The starting design was a 70-residue minibinder directed against an SCP2 domain-containing protein from Acidobacteriota. All structures and effects on binding described here were computed, not measured.

Target sequence: MIPWNSLKSTLEQDPEFRYTIRHWTASLRLSVGDRHHAIRFEDGAVAAVEPCEADTPTDVFLAGPEEEWRELLRKVPRPFYQDPFFASVHHGIELNRDQLAYAAYYPALRRLVGVMREIANPTEGASA

Starting binder sequence: MTKEEKMKALLELKKEADELQEDIDKEYFDDPDNHPLNGGKPSEEVIEKIVAVMWLQKDVYEAIEIVKNS

In silico complex, binder last:
Amino acid sequence: MIPWNSLKSTLEQDPEFRYTIRHWTASLRLSVGDRHHAIRFEDGAVAAVEPCEADTPTDVFLAGPEEEWRELLRKVPRPFYQDPFFASVHHGIELNRDQLAYAAYYPALRRLVGVMREIANPTEGASA
Amino acid sequence: MTKEEKMKALLELKKEADELQEDIDKEYFDDPDNHPLNGGKPSEEVIEKIVAVMWLQKDVYEAIEIVKNS
């Protein structure tokens, strides 16, 4: 489950992510099953996170079924879910078909998944 | 080589591949003139290095799984 309302603020407050997007003016689509969100970046800032359509044009996308995202976001990912590129080669995660376009965005995509993984797996359990 | 010795060697390669990825980040994405998304076009050499390192990491991770399951 992705807490879309808190994702924007968490990304804005993550120094490592801010560094990876510092030169971005771009758009990214995240598709989790049939739920789609576009993230708009302006001059290195996270300007908006808004619902969008599956075919909304963006500069880069990261997409897959909900079950694939659950694997991607596990605290200790299963083999090849450690990185969104690996998951696109060996599993059901989809990236832009043009690997050269992905290569321009990948430092931020790696950290994005890392932040989302941290959100999905809080460091302390509330109970045993 | 034993399975344990192969795993040790592969984990050292993984560490080196991860460090190379970090070096690529510093060399190319820290420089605004080289940054692929800073309004310019990255050189073919930069793009080739980025793609090569992405596949190198993937291949090392794949080798680790092969040895684990041997």

The binder met the target with two helices and the loop between them. On helix 1, Q21, D25, F29 and D30 formed hydrogen bonds with a patch comprising target Y19, R22, Y106 and R110. The loop rested against target H23, W24, A104 and Y105. Helix 2 ran along a largely aromatic surface that included target F80, F85, F86, Y102 and Y106. Each round of mutation was built on, and compared with, the best design so far, called the template.

In the first round, the predicted outcome of Q21P was a gain in binding. The helix 1 glutamine had hydrogen-bonded to target Y106 and R110, whereas proline simply packed against both. Binder D18 and D25 also formed new salt bridges with target R110 and R22, respectively, although F29 lost contact with target P107. Proline usually strains a helix, but here its compact ring may have let the neighboring charges pair up. Q21P entered the template.

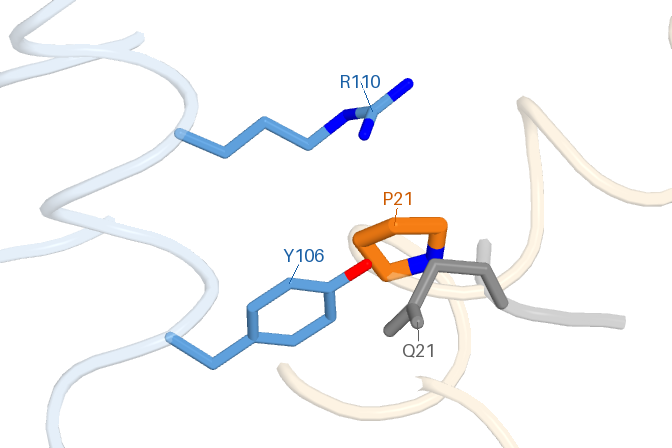
Q21P beside target Y106 and R110, with the old side chain in gray, the new one in orange and the target's residues in blue. These views use one predicted model apiece and draw its polar contacts as dashes; some don't hold up in repeat predictions, and the text doesn't count them.

E62Q, on helix 2, left predicted binding about where it was. Glutamine packed against target F80 as glutamate had, while binder K58 lost its contact with target V89. The negative charge apparently contributed little in this setting, and the template kept E62.

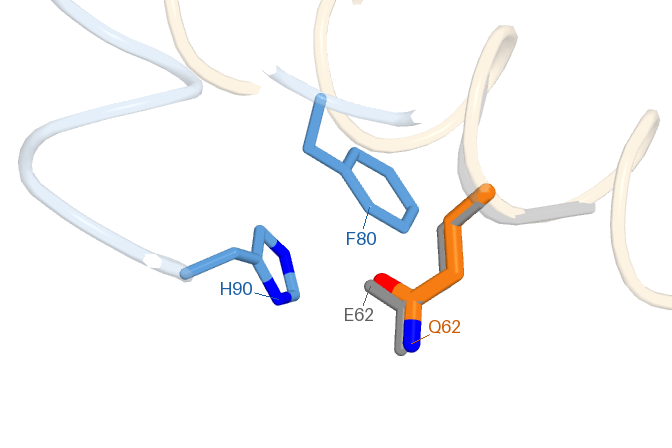
E62Q with target F80 and H90.

The complex bearing L37N/Y61L was predicted to be looser than that of the template. L37, in the loop, had packed against target W24, A26 and Y105, and Y61, on helix 2, against target Q82 and F86. The variant could not be placed reliably on the target. Either a polar residue in the loop or the loss of the tyrosine ring could have been responsible, and neither mutation was kept.

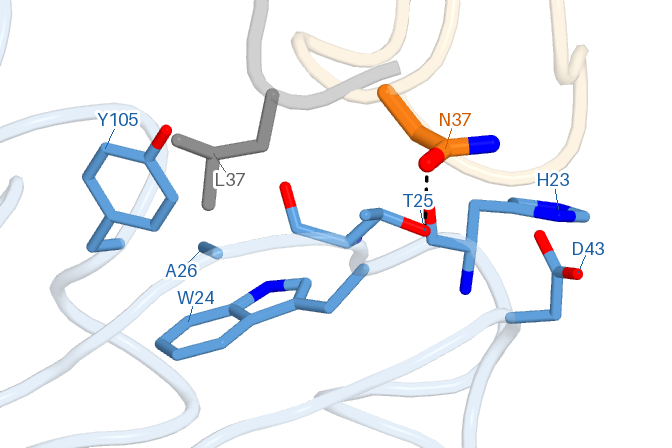
L37N near target W24, A26 and Y105.

Engineered into the template, F29E/E62L loosened modelled binding. F29, on helix 1, had packed on target A104 and made backbone hydrogen bonds with target R22 and H23, while E62 had lain against target F80. No dependable binding geometry emerged. A charge may have been a poor substitute for the phenyl ring, but its effect could not be separated from that of the leucine, and the pair was dropped.

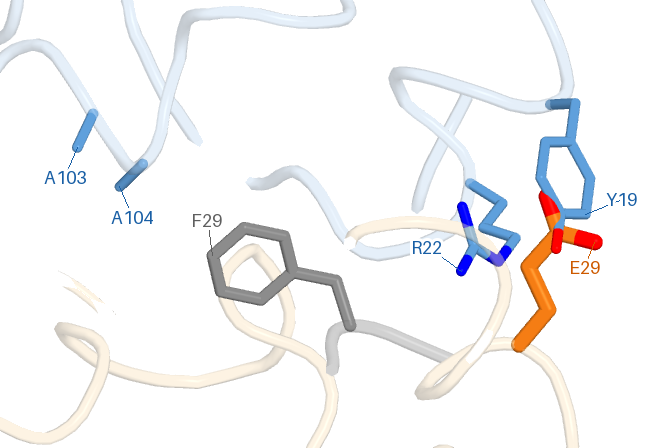
F29E, with the variant laid onto the earlier design's pose, near target Y19, R22, A103 and A104.

For D31N/Q57K, the prediction was a large loss of affinity. D31, in the loop, had only grazed target H23, whereas Q57, on helix 2, had packed on target F86 and hydrogen-bonded to target Y106. The variant's position was uncertain. Lysine would have brought a positive charge close to these rings and to target R110, a plausible cause, though it was not tested alone. Both mutations were discarded.

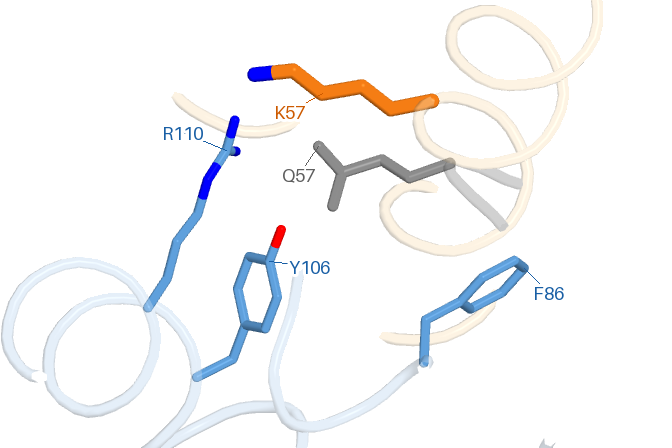
Q57K with target F86, Y106 and R110.

When F29Y was introduced, predicted binding held steady. Tyrosine reproduced the packing on target A104 and the backbone hydrogen bonds with target R22 and H23. The added hydroxyl seemed to be tolerated without finding a use, so F29 stayed.

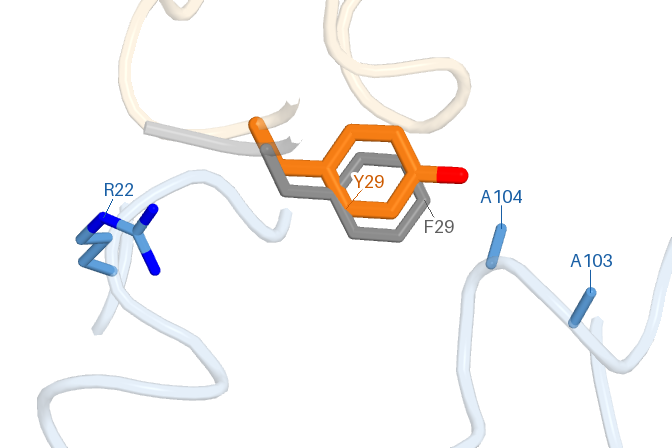
F29Y beside target R22, A103 and A104.

The computed result of I47F/E65D was a loss. Both residues lay on helix 2, where I47 had packed against target L100 and E65 against target P79 and F80. The variant had no well-defined placement. The bulkier ring might have crowded L100, or the shorter aspartate might have fallen short of its partners. The template was unchanged.

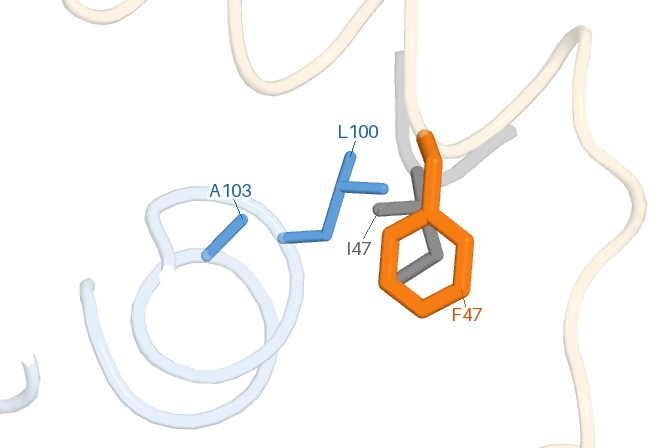
I47F near target L100 and A103.

M54K impaired predicted binding. This helix 2 methionine had nestled among target F85, Y102, A103 and Y106, and with lysine in its place the binder could not be positioned with confidence. Burying a charge is costly when there is no good partner to replace the surrounding water, which probably counted against lysine. M54 was retained.

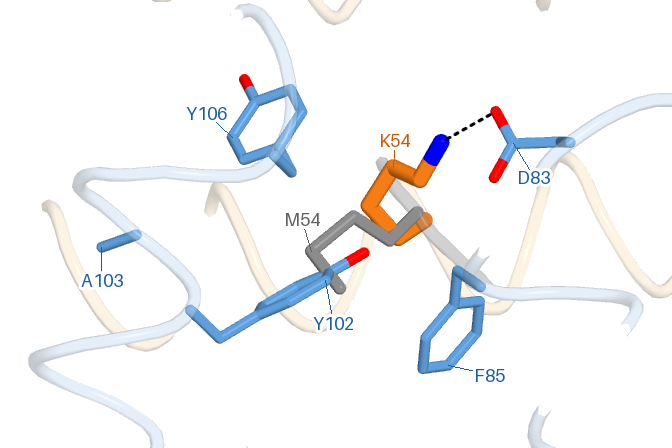
M54K among target F85, Y102, A103 and Y106.

With M54L, the complex was also expected to be looser, and its arrangement again remained unresolved. Since leucine is nonpolar, hydrophobicity alone was evidently insufficient. The pocket lined by target F85, Y102 and Y106 may have needed the slender, flexible methionine chain, whose sulfur interacts well with aromatic rings. Leucine was not adopted.

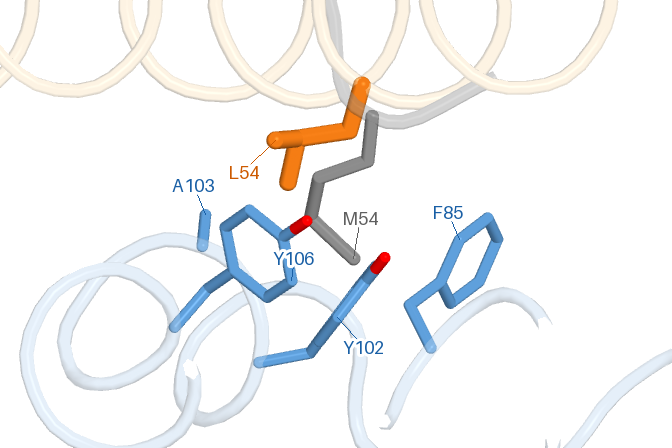
M54L among target F85, Y102, A103 and Y106.

Placed in the template, K58L tightened predicted binding. The helix 2 lysine had packed against target F86, V89 and H90 and hydrogen-bonded to H90. Leucine kept that packing and extended it to target F80 and F85, while binder E62 took over the hydrogen bond to H90. A nonpolar side chain probably suited this hydrophobic hollow better, with a neighbor now satisfying the histidine. K58L was carried forward.

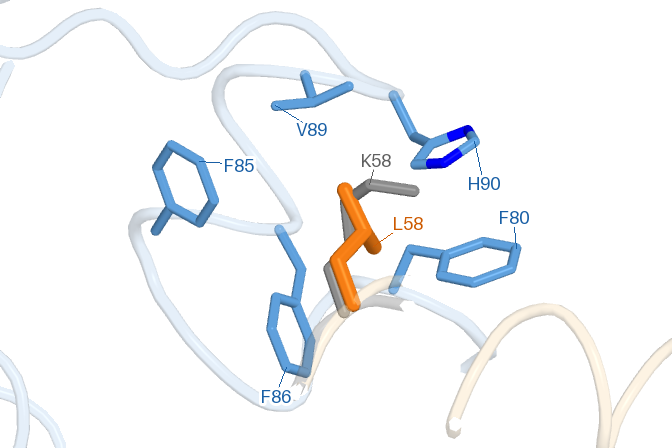
K58L with target F80, F85, F86, V89 and H90.

For L58Y, the prediction pointed to lower affinity. Tyrosine packed against target F80, F86, V89 and H90 and made its own hydrogen bond to H90, but contact with target F85 disappeared, as did the bond from binder E62 to H90. The larger ring seemed to fit the hollow less well, and leucine remained.

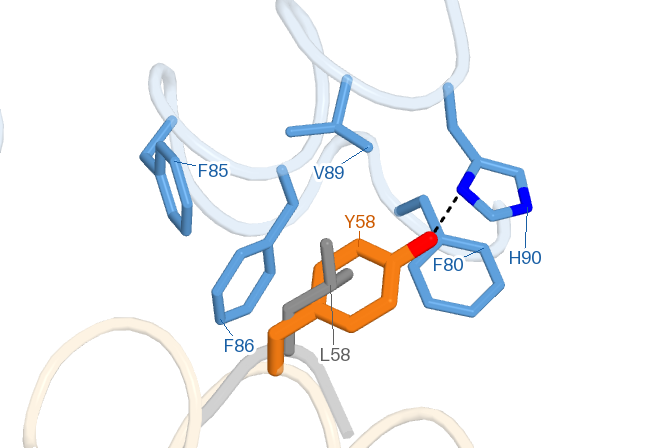
L58Y with target F80, F85, F86, V89 and H90.

On introduction of E65P, modelled binding declined. Glutamate had packed against target P79 and F80, whereas proline made no consistent contact with the target. It presumably lacked the reach, and it may also have disturbed the end of helix 2. The template kept E65.

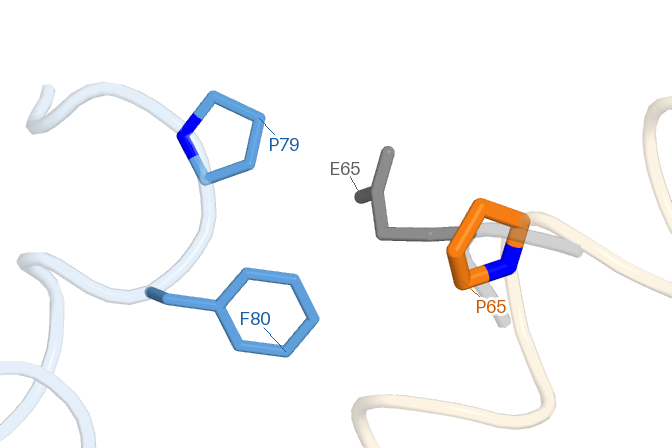
E65P near target P79 and F80.

Relative to the template, Q57M gave a predicted gain. Glutamine had packed on target F86 and hydrogen-bonded to target Y106, while methionine packed against both rings. A flexible, nonpolar chain of similar length apparently served this aromatic site better than the hydrogen bond had. Q57M joined the template.

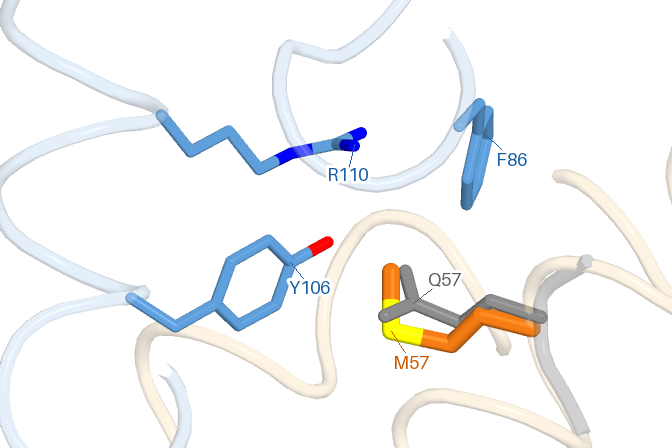
Q57M with target F86, Y106 and R110.

Y61Q made little difference to predicted binding. Glutamine preserved the tyrosine's packing on target Q82 and F86 and also touched target F80. Elsewhere, binder D18 traded its salt bridge with target R110 for a backbone hydrogen bond, binder E22 came close to the like-charged target E16, and binder W55 and L58 lost some packing. The various shifts may have cancelled out. A ring was evidently not essential here, but Y61 stayed.

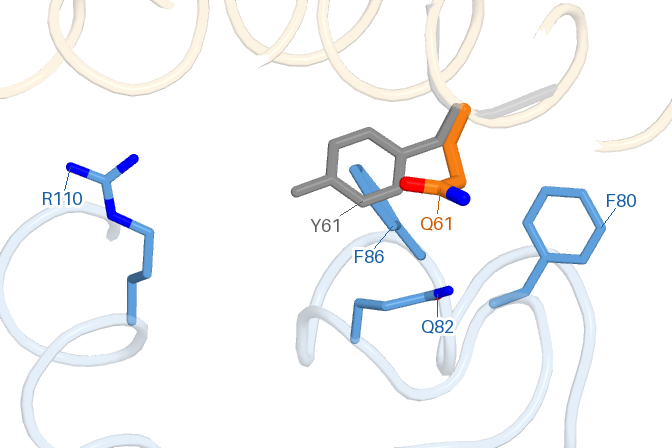
Y61Q with target F80, Q82, F86 and R110.

The complex carrying D25N/Y61F was predicted to be looser. On helix 1, asparagine replaced the salt bridge to target R22 with a hydrogen bond, also bonding to the backbone of target A103 and packing on target P107. Phenylalanine added target P79 and F80 to the tyrosine's contacts. However, binder D18 lost its salt bridge with target R110. The broken charge pairs may have outweighed the extra packing, although neither mutation could be singled out. Both were set aside.

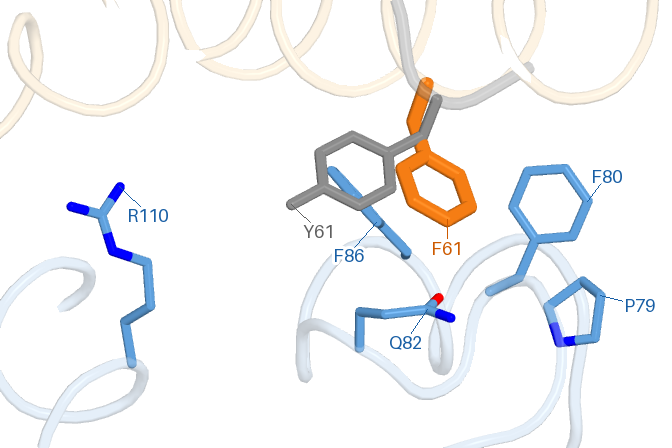
Y61F with target P79, F80, Q82 and F86.

Built into the template, Y61I sharply weakened predicted binding. Isoleucine packed on target F80 and F86 but no longer reached target Q82, and binder D18 gained a backbone hydrogen bond with target R110. These modest changes did not explain so large a loss. A short side chain branched close to the backbone may have fitted poorly where tyrosine and glutamine were accommodated. Tyrosine was retained.

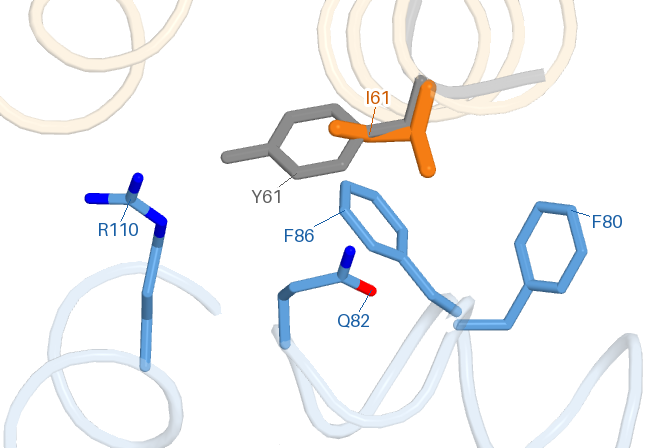
Y61I with target F80, Q82, F86 and R110.

For D25E/L58F, the forecast was a drop in affinity. Glutamate kept the salt bridge with target R22 and added packing on target Y19, T20 and P107, while phenylalanine touched the same residues as leucine had. Despite further new packing by binder I24 and I47, the hydrogen bond from binder E62 to target H90 was lost, just as with L58Y. That parallel suggested that a ring at position 58 was too bulky, though D25E might have contributed. Neither was kept.

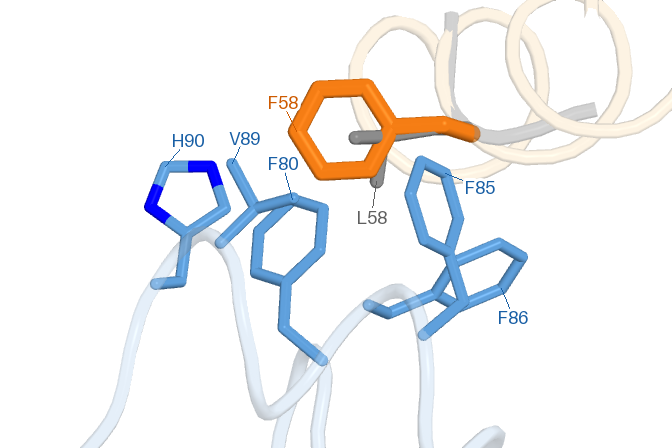
L58F with target F80, F85, F86, V89 and H90.

When M54K was tried again, now in the template containing M57 and L58, predicted binding fell. This time lysine was seen to pack against target F85, Y102 and Y106, just as methionine did. The contacts therefore did not account for the loss, but the cost of a charge among aromatic rings remained a likely reason. M54 stayed.

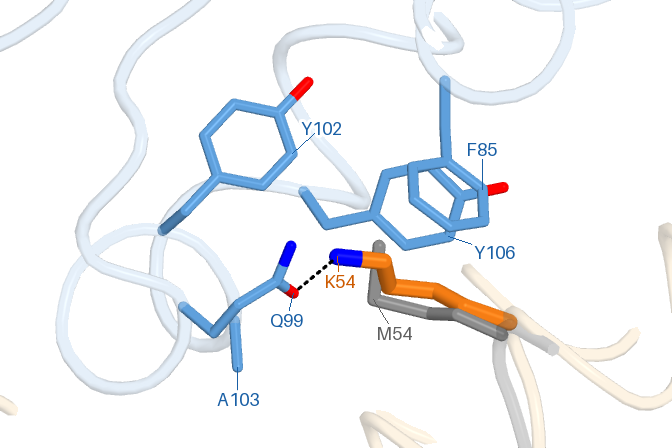
M54K among target F85, Q99, Y102, A103 and Y106.

The predicted outcome of E22T/L37Y was a gain. On helix 1, E22 had made no stable contact, and threonine only brushed target E16. In the loop, tyrosine kept the leucine's packing on target W24 and Y105 but gave up target A26. Binder D25 gained packing on target Y19 and a backbone hydrogen bond with target R22, and binder I47 reached target A103. Removing a negative charge near E16 could have helped, as could setting a ring against aromatic partners, but the credit could not be divided. Both mutations were adopted.

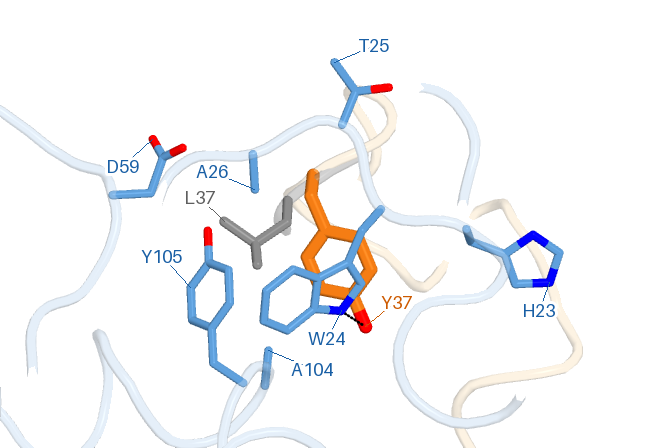
L37Y near target W24, A26 and Y105.

The best design overall thus combined Q21P, E22T, L37Y, Q57M and K58L. Its interface was modelled with confidence, and its predicted binding was far better than that of the starting design.

Final binder sequence: MTKEEKMKALLELKKEADELPTDIDKEYFDDPDNHPYNGGKPSEEVIEKIVAVMWLMLDVYEAIEIVKNS

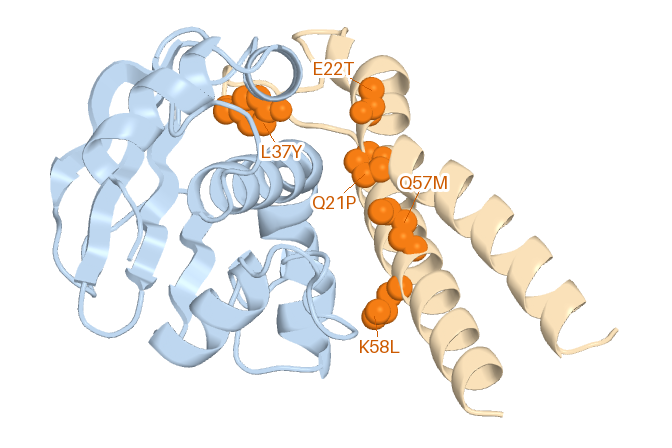
The whole final complex, with the target in pale blue, the binder in pale orange and the side chains that differ from the start as orange spheres.

Taken together, the predictions favored well-fitted nonpolar side chains on helix 2, where binder positions 54, 57 and 58 covered the aromatic surface around target F85, F86 and Y106. Methionine was preferred at 54 and 57, and leucine at 58, with E62 free to hydrogen-bond to target H90. Position 61 accepted tyrosine or glutamine against target Q82 and F86, and position 65 did better with glutamate reaching target P79 and F80.

On helix 1, the predictions favored proline at 21 against target Y106 and R110, flanked by aspartates at 18 and 25 that paired with target R110 and R22. Either phenylalanine or tyrosine served at 29. Tyrosine at loop position 37, against target W24 and Y105, was favored together with threonine at 22. The substitutions to avoid were lysine or leucine at 54, tyrosine at 58, isoleucine at 61 and proline at 65. Lysine at 57 and phenylalanine at 58 were also suspect, though each was tested only alongside another mutation.